Biochemist: Which surface of the target does this binder cover? The target is the transcription antitermination protein NusB from Cellvibrionales, and the binder is a 63-residue minibinder.

Target: MATPKQRQKTRRLLVQALYSWELGGSDLATIEAEFHLDNNMAKADAEFFHEVLHAVPKQLTVLDDSYAPHLDRTVAELDPISRAVLRLASYELAERLDVPYKVVINEGVNLAKTFGPTDAYKYINGVLDKVAGQLRRLEVEANRR

Starting binder: MTPIEELRQLARAEGDPADADEAFRMIEYAEKGGANPEDDPESYRNAIEMVRILVSVLREKAQ

The two are predicted to dock like this:
């Protein structure tokens, strides 16, 4: 059973794994095996790690299309950490509807603070607010009431 | 009627494609075992709570 702390650690590992996948030539199975060997997965949600690591690359176009209209630049012009964060958060907003949208946004902002360039978290927050407004319209409306 | 069954009826009647899409994605998540109560009871509870929230919003929009 995954706790909030385990899920948070797993998201940190996922940003690193997705970054490594995009920049490296290794396949997903190799990357996942390396993270299990090099990282303490006992404090992470291995099932969530596996789910996301394998799902995001299979649907890159759909995920990039969800946040790209809200950027002030192209997807290619993003720093690779911001791109990994946006892909992870967009996946959760689209596919993990058991996770409240505010949690997804807050965790994406925290990942940007941890790994990204200075002040990238402000940009990420603004982009994810707009993505949630499209993918979680009903939930966003419920929160405004 | 279960909350999921009610959400499905409301989603089928919903005229806004984006709202219908969100509702159907929630139904798909809840039905395909993404919310397994034996393996992840917190995820299951959260999914059912979200279903109820979406039902409430769609009922209100239908009035």
């Amino acid at each position: 059973m995954a706790t909030p702390k385990q899920r948070q650690k797993t998201r940190r590992l996922l940003v690193q794994a997705l970054y490594s996948w995009e920049l490296g030539g290794s396949d997903l199975a190799t990357i996942e095996a390396e993270f299990h060997l090099d990282n303490n997965m006992a404090k992470a949600d291995a099932e969530f790690f596996h789910e996301v690591l394998h799902a995001v690359p299979k649907q890159l176009t759909v995920l990039d299309d969800s946040y790209a209209p809200h950027l002030d630049r192209t997807v290619a012009e993003l720093d690779p950490i911001s791109r990994a964060v946006l892909r992870l958060a967009s996946y959760e907003l689209a596919e993990r509807l058991d996770v409240p949208y505010k949690v997804v946004i807050n965790e994406g902002v925290n990942l940007a603070k941890t790994f990204g360039p200075t002040d990238a978290y402000k940009y990420i927050n603004g982009v994810l607010d707009k993505v949630a407004g499209q993918l979680r319209r009903l939930e966003v409306e419920a929160n405004r009431r | 009627m279960t909350p999921i069954e009610e959400l499905r009826q409301l989603a089928r009647a919903e005229g806004d494609p984006a709202d219908a899409d969100e509702a159907f994605r929630m139904i798909e998540y809840a039905e395909k075992g993404g919310a397994n109560p034996e393996d992840d009871p917190e995820s299951y509870r959260n999914a059912i709570e979200m279903v109820r929230i979406l039902v409430s919003v769609l009922r209100e929009k239908a009035q």

Structural biologist: Its second and third helices lie mainly across two stretches of NusB, Ala94 to Asp98 and Leu135 to Arg145, where leucines sit among charged side chains. The structures and the changes in binding all come from a computational model, with nothing measured.

Biochemist: What happens with the binder edit Asp19 to Trp?

Structural biologist: Asp19, in the second helix, forms a salt bridge with the target's Arg137 and rests against its Leu138. Predicted affinity is lower with Trp, so the starting design remains the incumbent, our best so far. The variant cannot be placed reliably, but losing the charge pair is a plausible cost.

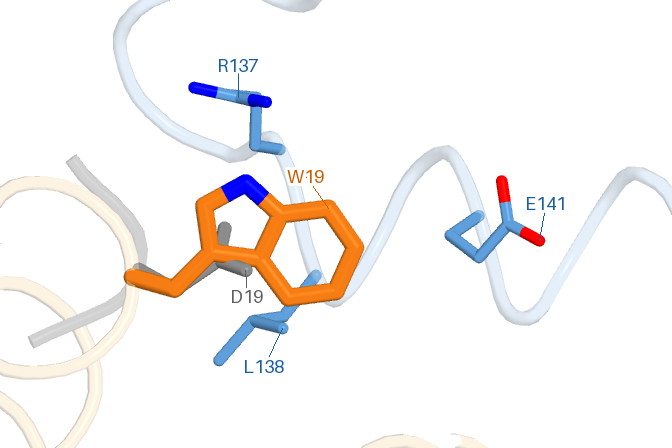
Binder Asp19 to Trp near target Arg137, Leu138 and Glu141, with the old side chain gray, the new one orange and target residues blue. Only one of the repeated predictions is pictured each time, with dashes for its possible hydrogen bonds; the text goes by what most predictions agree on, which may be fewer bonds.

Biochemist: And Tyr29 to Trp?

Structural biologist: Further along that helix, Tyr29 lies against the target's Arg96 and Asp98 and hydrogen-bonds to both. This variant is expected to be a weaker binder and is dropped. Its placement is uncertain; perhaps the larger ring does not fit.

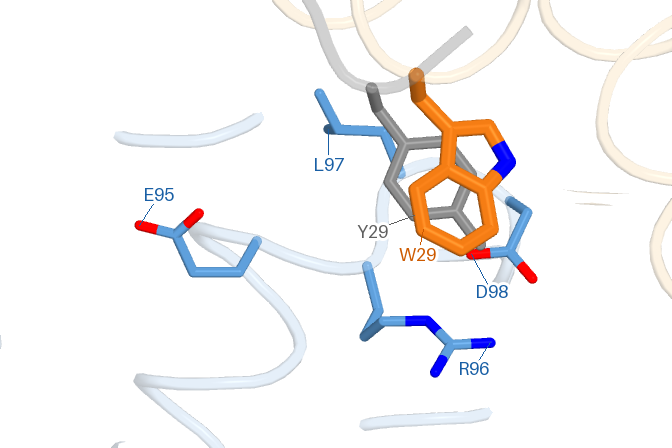
Binder Tyr29 to Trp, with target Glu95 through Asp98.

Biochemist: What about Tyr29 to Thr?

Structural biologist: The same contacts are at stake. Predicted binding is stronger, and this becomes the incumbent. Thr29 nestles against target Leu97 and Asp98. Binder Arg25 also gains contact with target Leu97 and a hydrogen bond to the Leu93 backbone, while binder Asn46 leaves target Asp98. A smaller side chain may let the helix settle better against this loop.

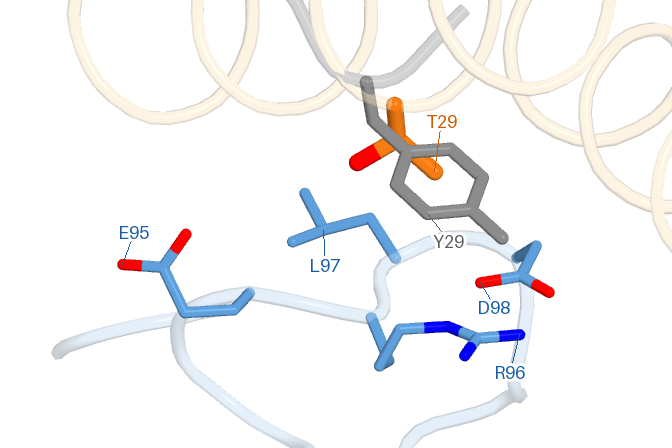
Binder Tyr29 to Thr, beside target Glu95 through Asp98.

Biochemist: How do Met26 to Tyr and Ser43 to His fare together?

Structural biologist: Met26, in the second helix, touches target Leu97, and Ser43, in the third, hydrogen-bonds to target Asp98. Predicted affinity is much lower, so neither edit stays. No dependable arrangement emerges. Both new rings could cause crowding, but their effects cannot be separated.

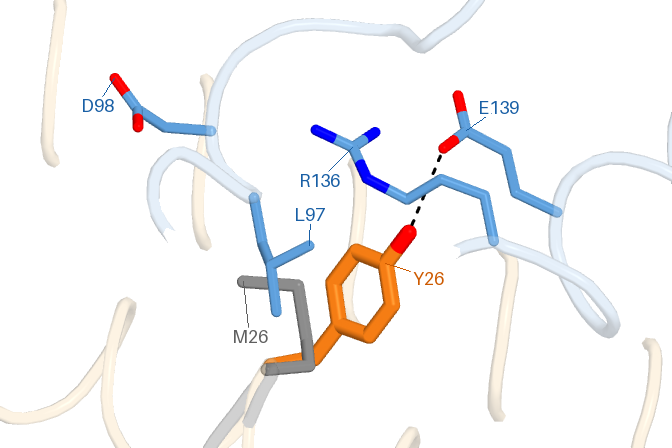
Binder Met26 to Tyr, with target Leu97, Asp98, Arg136 and Glu139.

Biochemist: And Ser43 to Trp alone?

Structural biologist: That again replaces the serine bonded to target Asp98. Predicted binding is much weaker, and Ser43 stays. Trp still hydrogen-bonds to that aspartate and lies against both it and target Met1, so the contacts don't explain the drop.

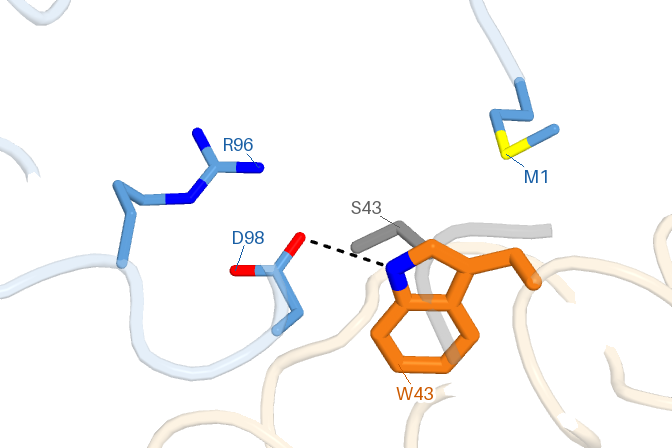
Binder Ser43 to Trp, near target Met1, Arg96 and Asp98.

Biochemist: What does Glu60 to Lys do?

Structural biologist: Glu60, late in the third helix, lies alongside target Arg145 in a salt bridge. The variant has lower predicted affinity and is set aside. Lys finds no lasting partner, probably because its positive charge turns attraction to the arginine into repulsion.

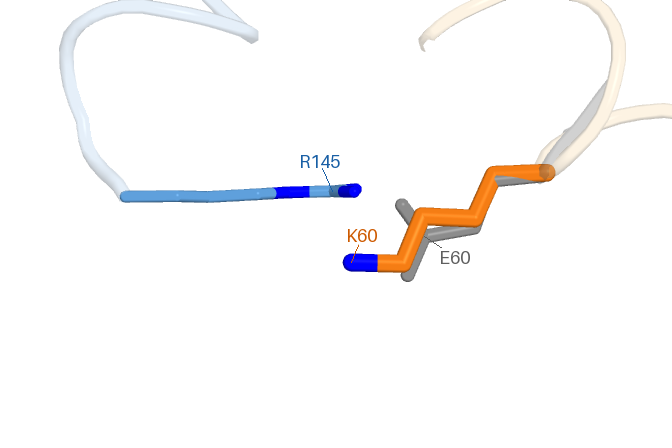
Binder Glu60 to Lys, with target Arg145.

Biochemist: What about Glu28 to Arg with Asp39 to Lys?

Structural biologist: Neither Glu28, in the second helix, nor Asp39, in the following loop, consistently touches the target. The pair is expected to give a stronger binder, and both edits enter the incumbent. Lys39 forms a salt bridge with target Glu47, and Arg28 grazes target Glu95. Positive charges seem to suit these acidic neighbours, though this variant alone cannot divide the credit.

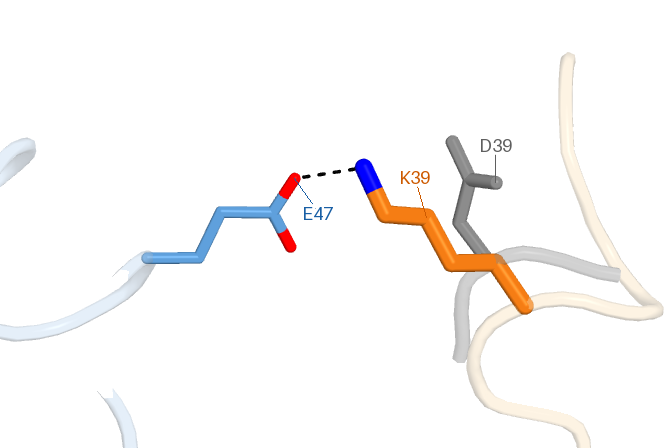
Binder Asp39 to Lys, with target Glu47.

Biochemist: And Thr29 to Lys?

Structural biologist: In this incumbent, Thr29 touches target Leu97 and Asp98 and hydrogen-bonds to the Glu95 backbone. With Lys, predicted affinity is far lower, so Thr remains. Lys lies against target Arg96 and Asp98, bringing its charge close to the arginine's. Repulsion, added length and the lost hydrogen bond may all contribute.

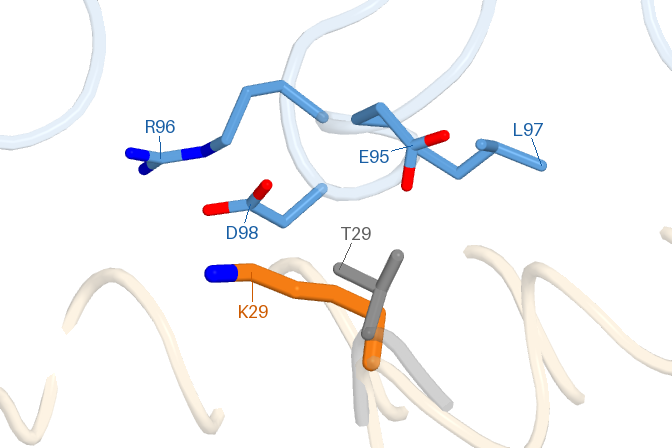
Binder Thr29 to Lys, alongside target Glu95 through Asp98.

Biochemist: How about Ala18 to Tyr plus Val57 to Phe?

Structural biologist: Ala18, early in the second helix, touches target Arg137; Val57, in the third, meets target Leu138, Glu141 and Ala142. Predicted binding is weaker, and the incumbent stands. Tyr18 only brushes its arginine. Phe57 extends to target Arg145, but binder Glu60 no longer rests against that residue, and binder Lys61 loses its salt bridge to target Glu141. The extra bulk may displace useful neighbours, although either edit could be responsible.

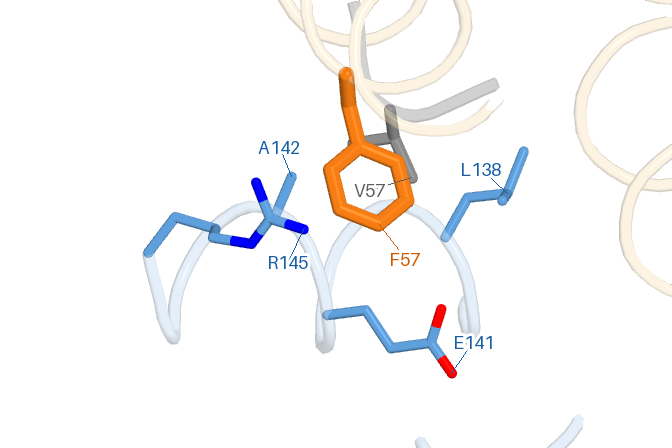
Binder Val57 to Phe, with target Leu138, Glu141, Ala142 and Arg145.

Biochemist: What if we take Arg28 to Glu, its starting identity?

Structural biologist: Arg28 has just that light contact with target Glu95. The reversal is expected to be a weaker binder, so Arg stays. Glu28 makes no persistent contact. Because Lys39 is unchanged, this shows that position 28 matters in its own right, probably through charge, which acts even without tight contact.

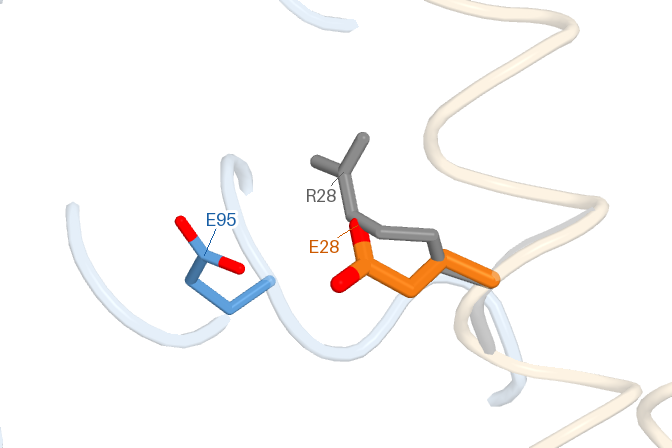
Binder Arg28 to Glu, with target Glu95.

Biochemist: And Arg25 to Ile together with Glu42 to Phe?

Structural biologist: From the second helix, Arg25 hydrogen-bonds to the target backbone at Leu93, Ala94 and Leu135 and touches Leu97, despite the target's positive Arg136 nearby. Glu42, in the third helix, skims target Ala2. Predicted affinity is lower, and both edits are dropped. Ile25 keeps only the Leu97 contact, and Phe42 has no regular partner. Binder Thr29 also loses target Leu97, and binder Ser43 its bond to target Asp98. Ile's side chain cannot donate hydrogen bonds, a likely cost, though the pair doesn't isolate it.

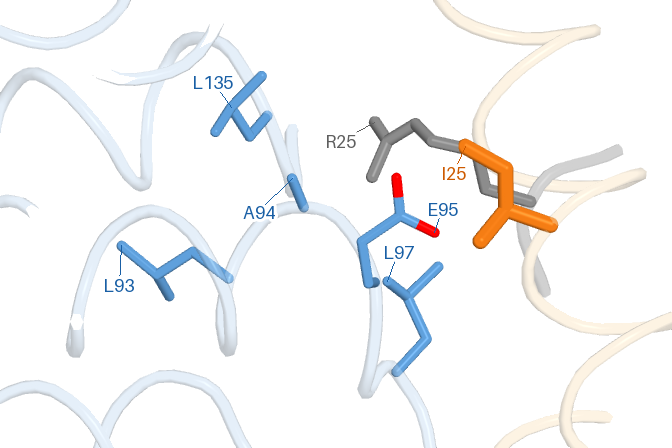
Binder Arg25 to Ile, near target Leu93, Ala94, Leu97 and Leu135.

Biochemist: What happens with Glu22 to Lys?

Structural biologist: Glu22, in the second helix, lies against target Arg136 through Leu138 and hydrogen-bonds to the backbone of Arg137, Leu138 and Glu139, close to that last residue's negative charge. Predicted binding is far weaker, so Glu stays. The model gives no trustworthy placement. A carboxylate can accept hydrogen bonds from backbone NH groups and lysine's amino group cannot, which may account for the loss.

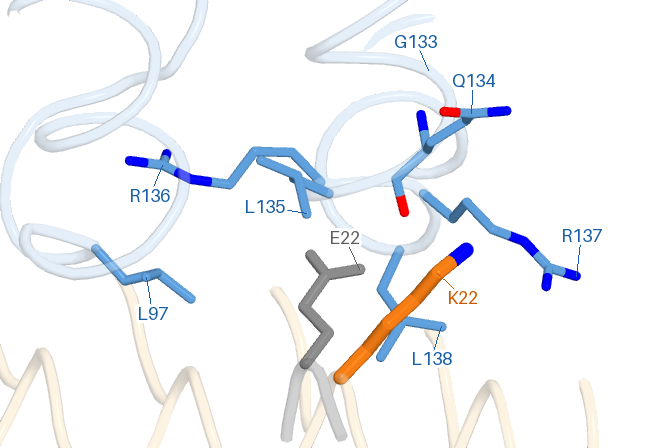
Binder Glu22 to Lys, overlaid on the earlier design's pose, with target Leu97 and Gly133 through Leu138.

Biochemist: And Glu22 to Ile?

Structural biologist: It replaces the same backbone-bonded carboxylate. This variant is expected to be a much weaker binder and is not kept. Ile touches target Leu135, Arg137 and Leu138 without hydrogen bonding. Binder Ala18 loses target Arg137, and binder Arg25 its bond to target Leu93. Nonpolar contact apparently cannot replace the polar anchor.

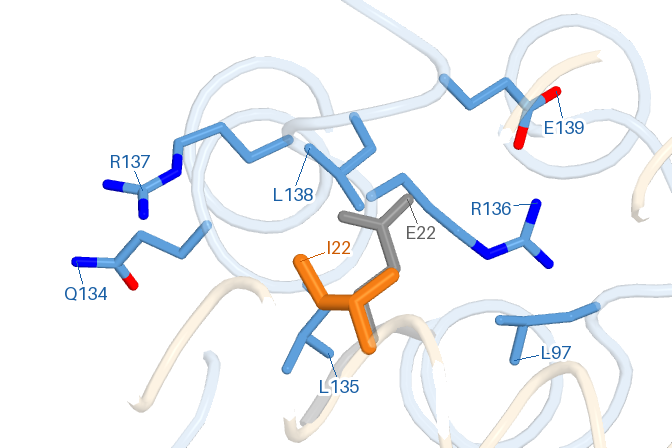
Binder Glu22 to Ile, with target Leu97 and Gln134 through Glu139.

Biochemist: What about Ala18 to Asp with Asp40 to Ala?

Structural biologist: Ala18 rests against target Arg137, while Asp40, in the binder's loop, forms a salt bridge with target Arg7. Predicted affinity is much lower, leaving the incumbent unchanged. The geometry is uncertain, so no new charge pair can be assumed for Asp18. Ala40 cannot keep its salt bridge, but either edit might do the damage.

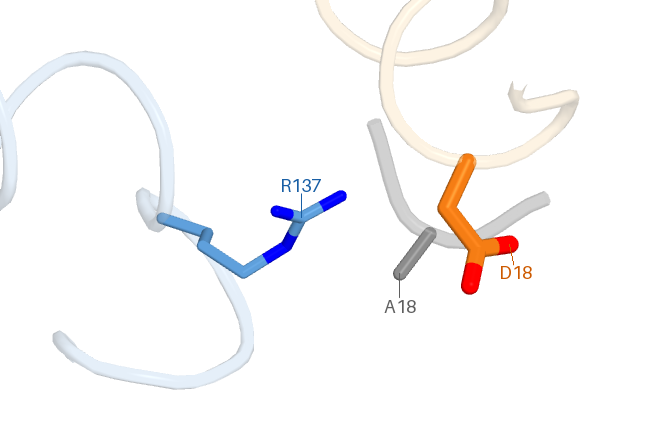
Binder Ala18 to Asp, with target Arg137.

Biochemist: How does Glu22 to Leu compare with the incumbent?

Structural biologist: Once more, the old residue holds the target backbone from Arg137 to Glu139. Predicted binding is weaker, and Glu22 is retained. Leu touches target Leu97, Arg136 and Leu138, but binder Asp16 and Ala18 lose target Arg137, and binder Arg25 loses its bond to target Leu93. All three replacements lack the carboxylate, which suggests that its hydrogen bonds are what this site needs.

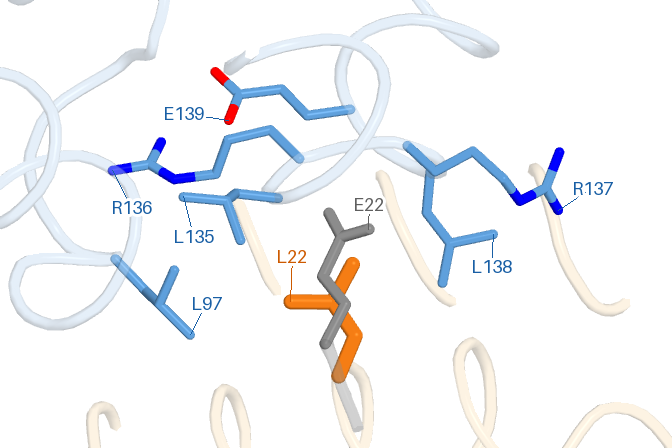
Binder Glu22 to Leu, with target Leu97 and Leu135 through Glu139.

Biochemist: And Lys39 to Ile with Glu60 to Asn?

Structural biologist: Those residues form salt bridges with target Glu47 and Arg145, respectively. Predicted affinity is far lower, so neither edit carries forward. Ile39 has no stable contact, and Asn60 scarcely reaches the arginine. Losing both charge pairs is the likely reason, with the share of each unknown.

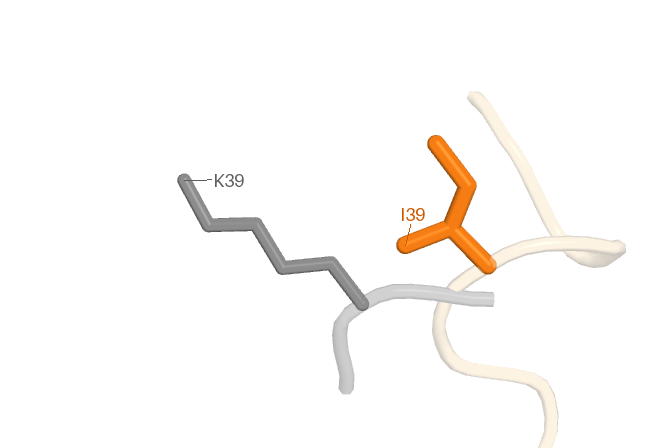
Binder Lys39 to Ile, with the old binder overlaid on the new pose and no target residue near enough to draw.

Biochemist: What does Gly33 to Leu do?

Structural biologist: Gly33, in the second helix, has no sustained contact with the target. Predicted binding is much stronger with Leu, making this the incumbent. Leu33 lies against target Asp98. Binder Thr29 gains contact with target Arg96 and a hydrogen bond to the Leu97 backbone, and binder Lys39 now also rests against target Glu47. Leucine may fill an empty space and, since it favors helices more than glycine does, steady this segment.

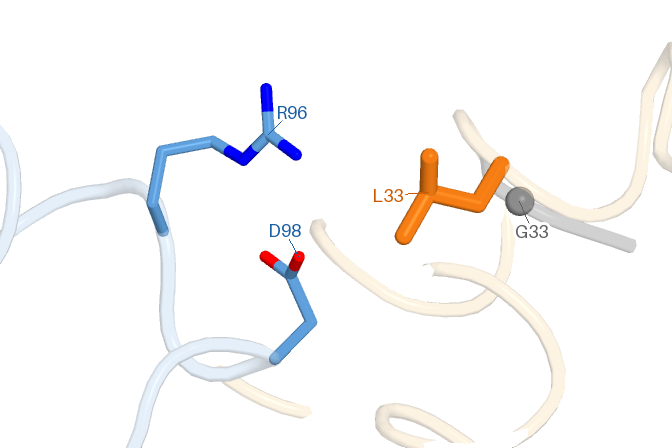
Binder Gly33 to Leu, near target Arg96 and Asp98.

Biochemist: Which design ranks best overall?

Structural biologist: The one carrying Glu28 to Arg, Tyr29 to Thr, Gly33 to Leu and Asp39 to Lys. Its predicted affinity is far higher than the starting design's, and its interface is modelled with confidence.

Final binder: MTPIEELRQLARAEGDPADADEAFRMIRTAEKLGANPEKDPESYRNAIEMVRILVSVLREKAQ

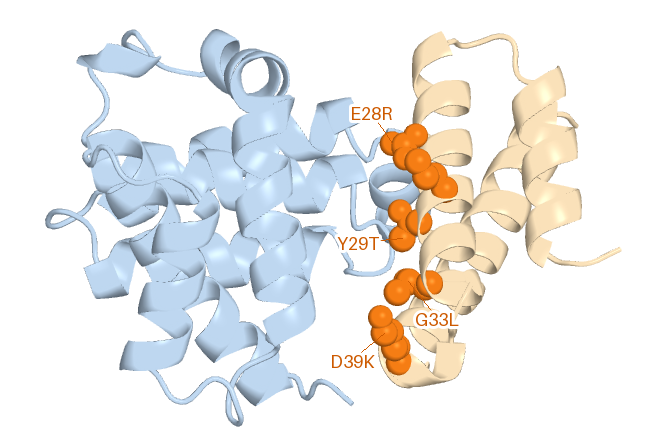
The whole final complex, with the target pale blue, the binder pale orange and side chains that differ from the start as orange spheres.

Biochemist: So what does this target want from a binder?

Structural biologist: The predictions favor side chains that hydrogen-bond to its exposed backbone. Binder Glu22, facing target Arg137 to Glu139, is the clearest case, and binder Arg25 probably serves likewise at target Leu93, Ala94 and Leu135. Beside the target's Arg96 to Asp98 loop, they favor a compact Thr at binder position 29 and Leu at 33.

Nonpolar residues supply further modelled contact, with binder Met26 on target Leu97 and binder Leu54, Val57 and Leu58 around target Leu138. Around these, the predictions favor complementary charges: acids at binder positions 19, 60 and possibly 40 for target Arg137, Arg145 and Arg7, and bases at 28 and probably 39 for target Glu95 and Glu47.

They disfavor breaking those pairs, a nonpolar or positive residue at binder position 22, Trp or Lys at 29, and Trp at 43. Aromatic rings at 18, 26 and 57 also warrant caution, though that evidence comes only from paired edits.